# Mutating a nanobody against a DUF1330 domain-containing protein

Target, a DUF1330 domain-containing protein: MSKAYVVAEIQVTNADAYAEYRPLATASVAQYGGQFLVRGGTRVQKEGRDDAHNEGWRSVLVEFPSLQQAQLWYDSVEYAKAMEIRHANSIGRLFIVEGI

Starting nanobody, numbered sequentially rather than by an antibody scheme: EVQLVESGGGLVQAGGSLRLFCAASGFTFSRRDMAWLRQAPGKRREWVAMISLKGKPYYADSVKDRFTISRDNAKNTVSLQMNSLKPEDTAIYFCAAFGEEGPSPREGQDHWGQGTQVTVSS

Folding the sequences together gives this model.
């Protein structure tokens, strides 16, 4: 089965409240067989108009064993609590893509 | 080289207590959230407890009020005190260091120990 990738770009709007997201999200990813490949790593802009993304934005990449597993994680009870914290304390985008 | 070595597992009767230890090396311990997860036979790995780099503890609902996580940054250790143990607590318990945010492939990766077996007999 092809691996799947959760891709997110997040700007934290309340750092203290957001801090609780990290442990809950990380634990839920591990529960569903995921592995973080990028967790706020340095971003080097090469193309496109994205100058604001260099200030306070973080990139996240998580690998899952399959698209089905990634979706089970996103829809899980274990992630739901973390997701509420993320939604309340950050802006950005998150989507899942299937690899080859 | 990052190493996480768990100890303190064993066989205990239901209602008993056990204390797990995790010795960490090869990374800046004080900058990492540390956690315990567990995996029972035939089940997926589940979260048990986490302690933030600032020392704030978090627990899964199933262990809240029975387990206590703590860390000692001077000794690079994290521990899990498990009280009022139940047969459903039987699992391999894994210590984890969660990745730091920011630049560095080594600092951004989660690290896992080999695990220590906890068996709770009824």

All structures and mutation effects here come from computational prediction, not measurement.

## CDR3 and its neighbours around target R39

Round 1 tries E100T/D110S. Due to this pair, the predicted interaction is undermined. In the starting design, binder D110 forms a salt bridge with target R39, and binder E100 grazes the same arginine. Both mutations remove negative charge near it, a plausible cost, but the variant cannot be placed reliably on the target. The starting design remains the incumbent, the best so far and the base for the next round.

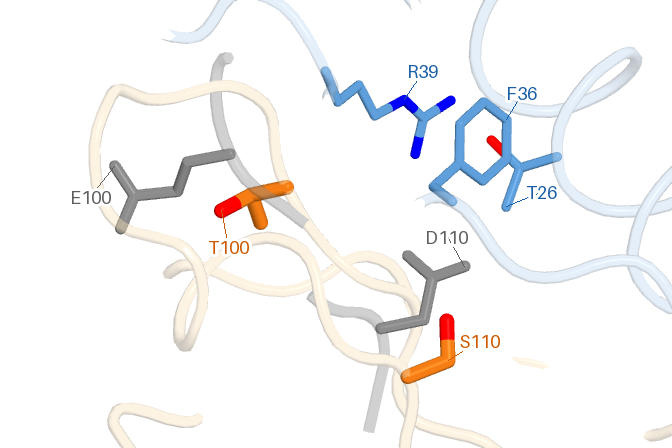
Binder D110S and E100T near target T26, F36 and R39, with old side chains in gray, new ones in orange and target residues in blue. These views use one predicted model apiece and draw its polar contacts as dashes; the description keeps to bonds found in a majority of the models.

Round 2 tests G99W/G102T. This variant's affinity is estimated to be lower than the incumbent's. Both binder glycines hydrogen-bond to target R39 through their backbones, so added side chains may crowd a close approach. The variant's binding geometry is too uncertain to check this.

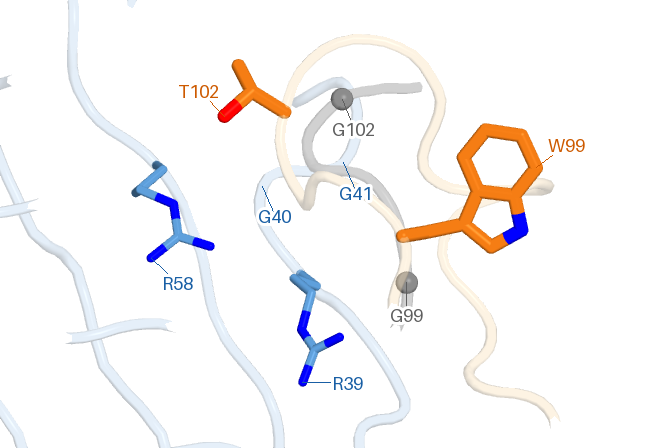
Binder G99W and G102T, overlaid on the earlier pose, with target R39, G40, G41 and R58.

Round 3 swaps in Y58N/G108L, which is expected to leave the nanobody a weaker binder. Binder Y58, in CDR2, rests against target E20 and P23, while G108, in CDR3, only brushes target R39. Losing the aromatic surface may matter, though no dependable complex emerges and the two effects cannot be separated.

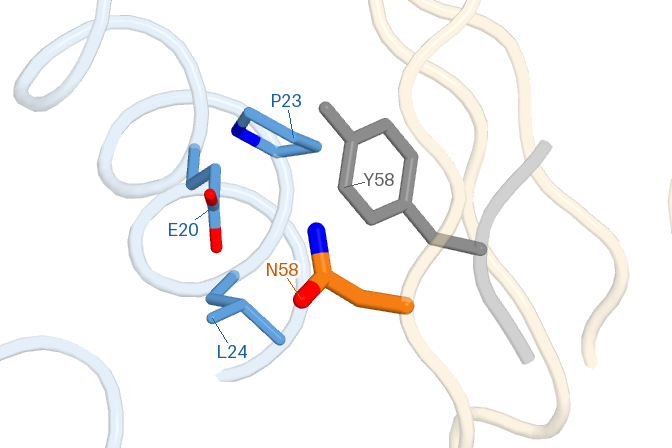
Binder Y58N beside target E20, P23 and L24.

Round 4 applies G99P/P103L to the incumbent and is predicted to disfavor binding. Proline restricts the backbone and lacks an amide hydrogen, which could disturb the bond from binder position 99 to target R39. Binder P103 only skims target G40, G41 and T42. Where the new residues sit is unresolved.

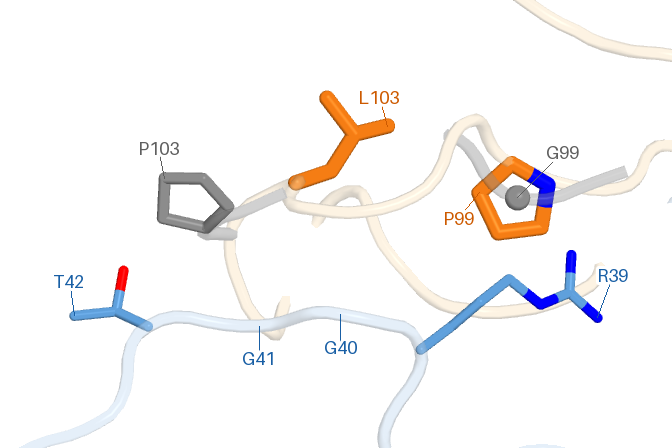
Binder G99P and P103L with target R39, G40, G41 and T42.

Round 5 brings L53F/D110E. Due to these mutations, the modelled interaction is weakened, with no trustworthy placement. Binder L53, in CDR2, has only marginal contact with target R22. Glutamate keeps the charge that binder D110 offers target R39, but holds it one carbon farther out.

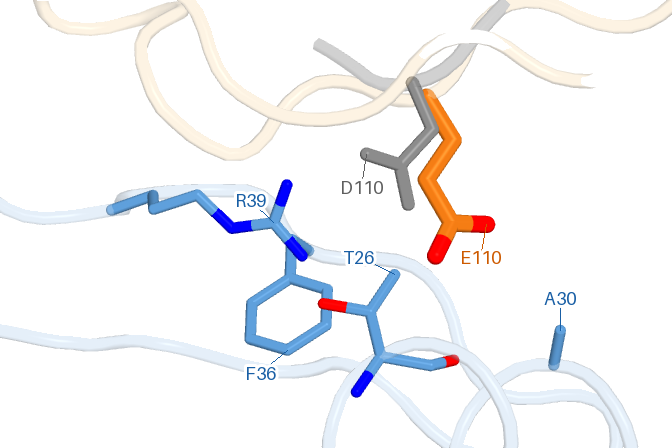
Binder D110E, overlaid on the earlier pose, with target T26, A30, F36 and R39.

Round 6 tests G99E/D110Y, whose estimated affinity is below the incumbent's. Both positions engage target R39: tyrosine cannot reproduce the salt bridge of binder D110, and glutamate adds bulk where binder G99 bonds through its backbone. The new contacts cannot be assigned.

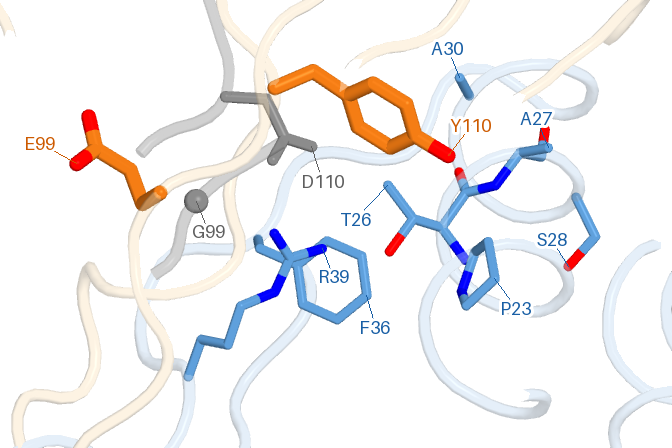
Binder D110Y and G99E, overlaid on the earlier pose, with target residues including T26, F36 and R39.

Round 7 swaps in D33F/G99E, giving a weaker predicted binder with an uncertain orientation. Binder D33, in CDR1, forms a salt bridge with target R22 that phenylalanine cannot make. That loss, the replacement of binder G99, or both could be responsible.

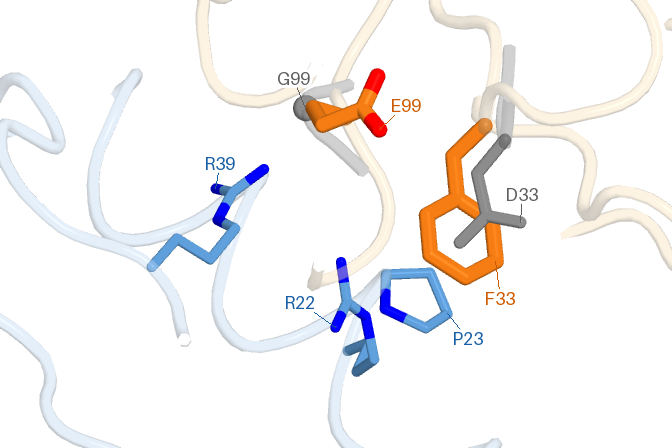
Binder D33F and G99E near target R22, P23 and R39.

Round 8 applies D110E alone, and the calculation says it disfavors binding. Charge is conserved, yet the complex is no longer well defined. The salt bridge from binder position 110 to target R39 may depend on aspartate's shorter reach. This mutation could also account for round 5 without any harm from L53F.

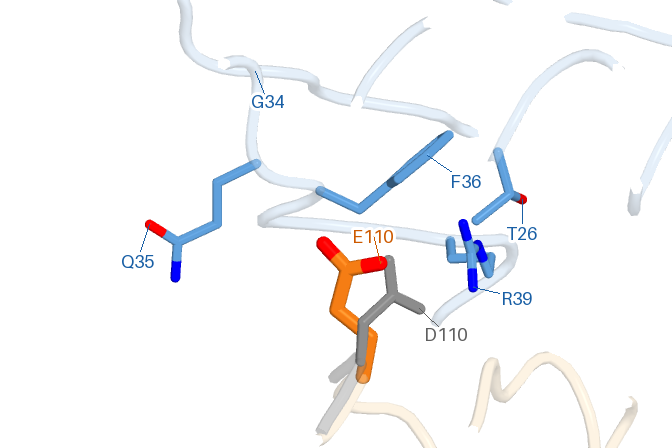
Binder D110E, overlaid on the earlier pose, with target T26, G34, Q35, F36 and R39.

## CDR2 and CDR3 along the target helix bearing R22 and P23

Round 9 tries Y58E/F98L. Due to this pair, the computed interaction is undermined. Binder Y58 lies against target E20 and P23, and binder F98, in CDR3, against target P23 and T26. Both rings disappear and an acid arrives near target E20. Poorer packing and repulsion are plausible, although there is no reliable structure to confirm either.

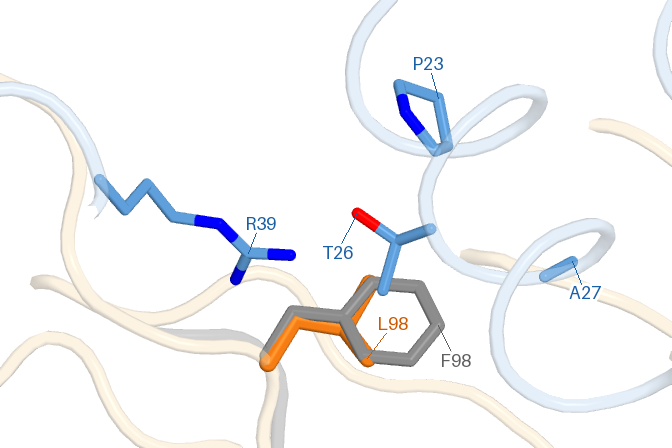
Binder F98L, overlaid on the earlier pose, with target P23, T26, A27 and R39.

Round 10 tests M50F/G99D/E100I. Its affinity is estimated to be far lower than the incumbent's. A rigid ring replaces flexible binder M50 against target P23, while binder G99 gains a side chain and E100 loses its charge near target R39. The variant has no settled position, and no single mutation can be blamed.

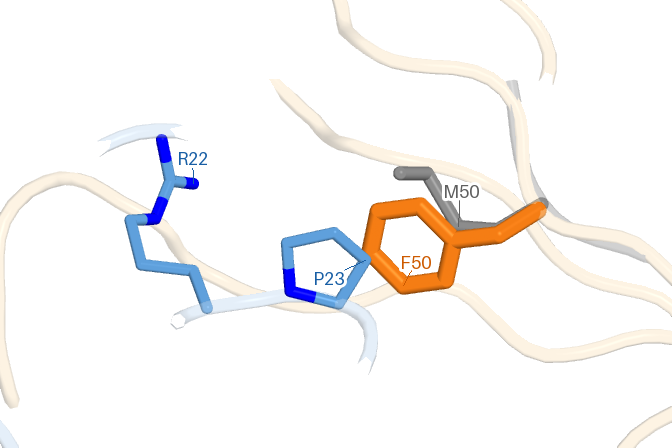
Binder M50F, overlaid on the earlier pose, with target R22 and P23.

Round 11 swaps in K54E/G99A, which is expected to make the nanobody a stronger binder. Binder K54, in CDR2, has no consistent partner, whereas E54 forms a salt bridge with target R22. Binder A99 keeps the backbone hydrogen bond to target R39. That arginine trades its salt bridge with binder D110 for one with binder E101, and binder M50 gains contact with target T26.

Reversing a positive charge near an arginine is an attractive explanation, but neither mutation is isolated. Both carry forward in the new incumbent.

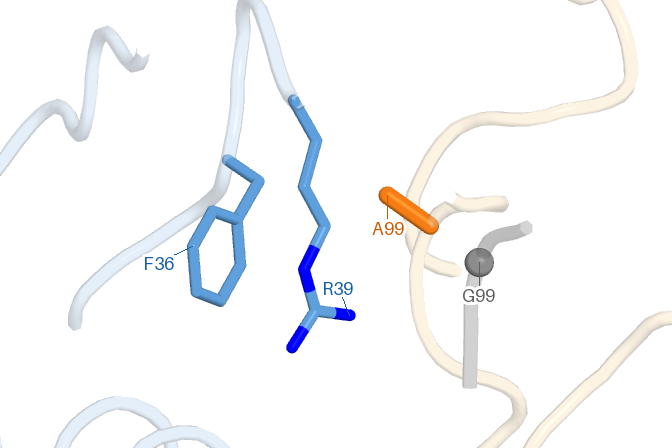
Binder G99A beside target F36 and R39.

Round 12 applies M50L to the incumbent and is predicted to favor binding. At this CDR2 position, leucine touches target P23, T26 and A27, just as methionine does, so the contacts do not explain the gain. A branched, less flexible side chain may fit this largely nonpolar patch at a lower entropic cost. L50 is kept.

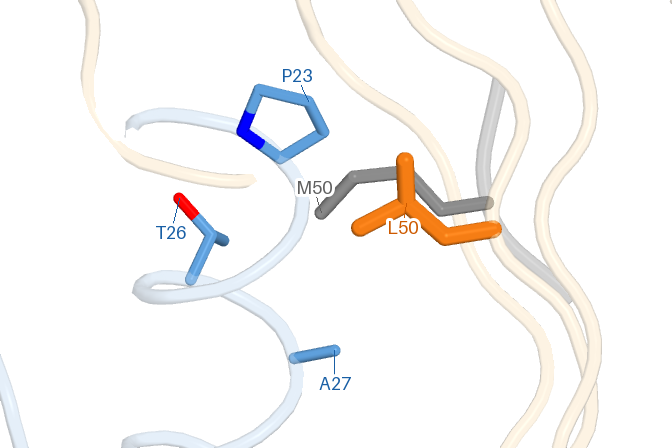
Binder M50L against target P23, T26 and A27.

Round 13 brings Y58L/P103L. Due to these mutations, the predicted interaction is weakened. In the incumbent, binder Y58 hydrogen-bonds to target E20 and lies against E20 and P23. Leucine meets target L24 instead, and binder L103 has no lasting contact.

Binder W47 and L50 also pick up target L24, and binder D33 picks up target P23, but framework contacts with target A30 and Q31 are lost. The nanobody appears to shift along the helix, and the incumbent stays.

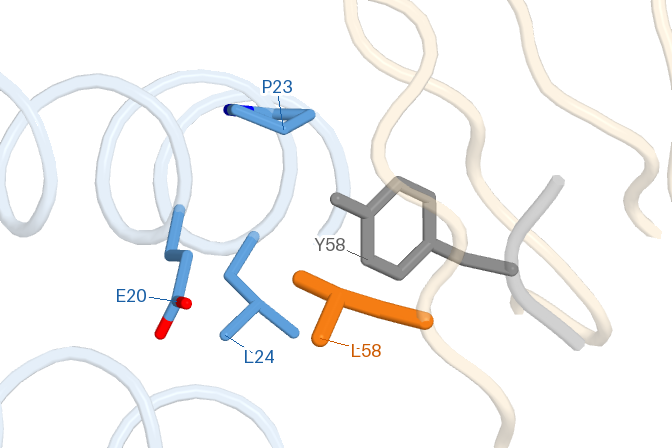
Binder Y58L with target E20, P23 and L24.

Round 14 tests Y58F/D110T, with estimated affinity below the incumbent's. Binder F58 contacts target E20, P23 and L24 but lacks the hydroxyl to bond with E20. Binder T110 gives up aspartate's faint contact with target G34, Q35 and F36. Despite some new packing elsewhere, the framework loses contacts with target A30 and the salt bridge from binder R44 to target E78. The hydroxyl may matter, though D110T clouds that reading.

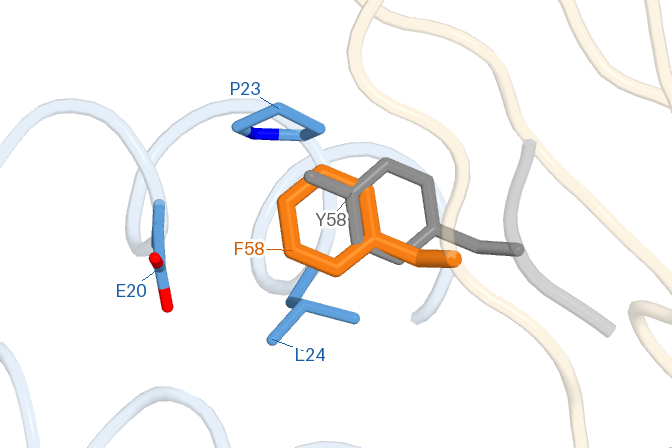
Binder Y58F with target E20, P23 and L24.

## The loops facing target R22 and the stretch from G34 to T42

Round 15 swaps in D110Y alone, which is predicted to leave a far weaker binder. Binder Y110 settles against target Q35, and binder D33 gains a hydrogen bond to target T26. However, framework L37 loses target A30, and framework R44 loses both its hydrogen bond and its packing with target Y32. The bulky ring may win a local contact by displacing the binder's framework. It is not kept.

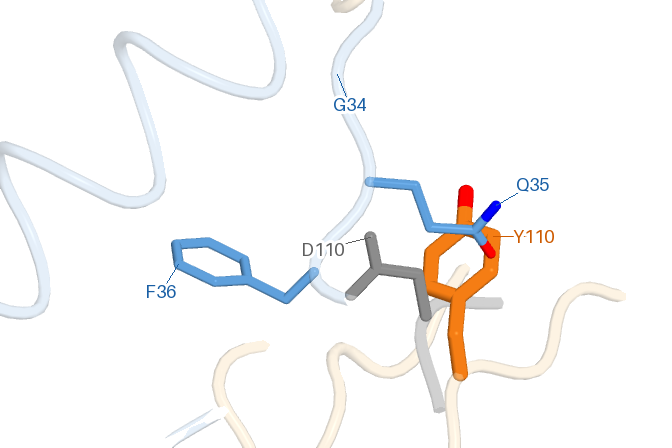
Binder D110Y near target G34, Q35 and F36.

Round 16 applies L53N/A99G, which favors binding in the model. Binder N53 hydrogen-bonds to target R22 where leucine leaned against it, and the restored G99 keeps the backbone bond to target R39. Binder W47, F98 and E101 gain packing with target L24, A27 and R22, respectively.

Against that, binder R44 and E54 lose their salt bridges with target E78 and R22, and binder L50 loses target T26. This mixed exchange offers no clear cause. The variant becomes the incumbent.

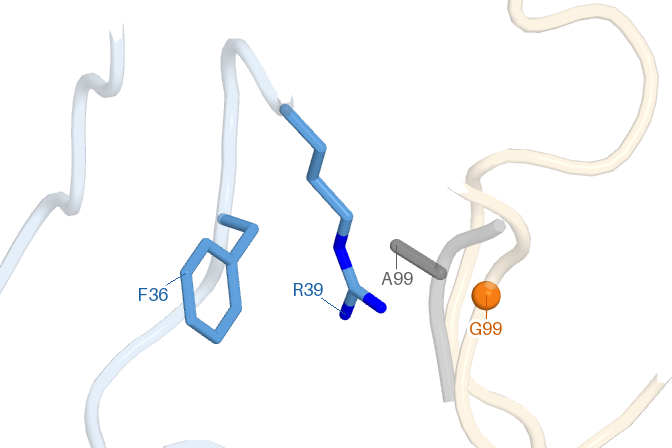
Binder A99G beside target F36 and R39.

Round 17 tries K56Y/G99D. Due to this pair, the predicted interaction is severely undermined, and no credible complex emerges. Tyrosine cannot replace the salt bridge between binder K56, in CDR2, and target E20. An acid at binder position 99 might seem suited to target R39, yet every variant carrying one has fared worse, perhaps for lack of room. Neither mutation is retained.

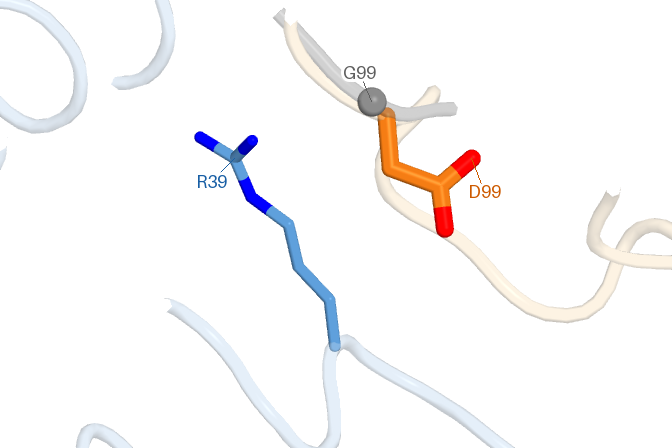
Binder G99D beside target R39.

Round 18 tests N53L/G102Q/P103H. This variant's affinity is estimated to be higher than the incumbent's. Binder L53 again leans on target R22, and binder E54 regains its salt bridge there. Binder Q102 preserves the backbone-to-backbone bond with target R39, so that bond does not require glycine.

Binder H103 only grazes target G40 and G41, giving up proline's backbone hydrogen bond to target T42. Target R39 gains a bond to the backbone of binder G108 and loses the one to G99. The three mutations carry forward together, their separate contributions unknown.

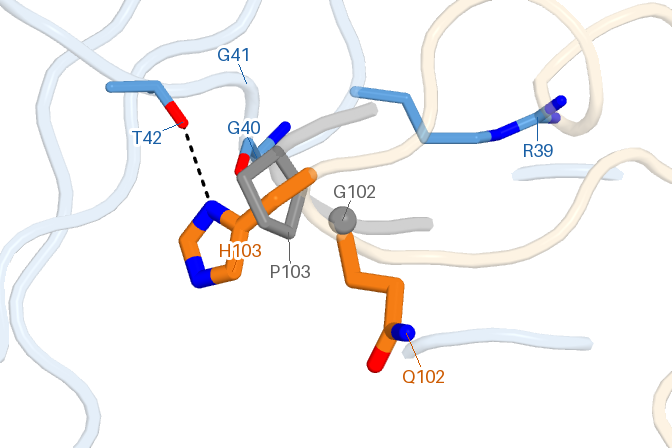
Binder G102Q and P103H with target R39, G40, G41 and T42.

## The whole interface

The round 18 design is the best overall and is predicted to bind far better than the start, with a confidently modelled interface. Its net mutations are M50L/K54E/G102Q/P103H.

Final nanobody: EVQLVESGGGLVQAGGSLRLFCAASGFTFSRRDMAWLRQAPGKRREWVALISLEGKPYYADSVKDRFTISRDNAKNTVSLQMNSLKPEDTAIYFCAAFGEEQHSPREGQDHWGQGTQVTVSS

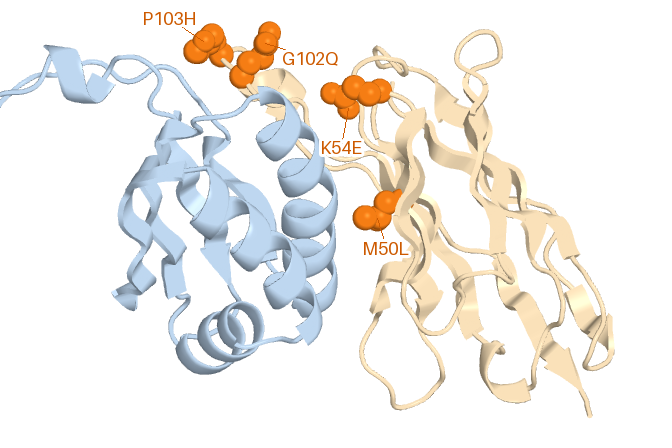
The final complex, with the target in pale blue, the binder in pale orange and side chains that differ from the start as orange spheres.

The predictions favor acidic binder side chains facing the target's arginines: D33 and E54 at R22, E101 at R39 and R58, and D110, whose salt bridge with R39 is present again in the final model. The backbones of binder Q102 and G108 also hold target R39. Target E20 calls for the opposite chemistry, supplied by the positive charge of binder K56 and the hydroxyl of Y58.

Along target P23, L24, T26, A27 and A30, the models favor nonpolar and aromatic surface from binder W47, L50, Y58, F98 and W112, with leucine preferred to methionine at position 50. The framework contributes too: binder R44 through W47 engage target A30, Q31 and Y32, and binder D61 pairs with target K81.

The predictions argue most directly against enlarging binder D110, since glutamate and tyrosine each do worse alone. They also favor glycine or alanine at binder position 99 and keeping D33, K56, Y58 and F98, although that evidence comes only from combined mutations. A new loop contact appears to be a poor trade when it costs the framework its hold on the target.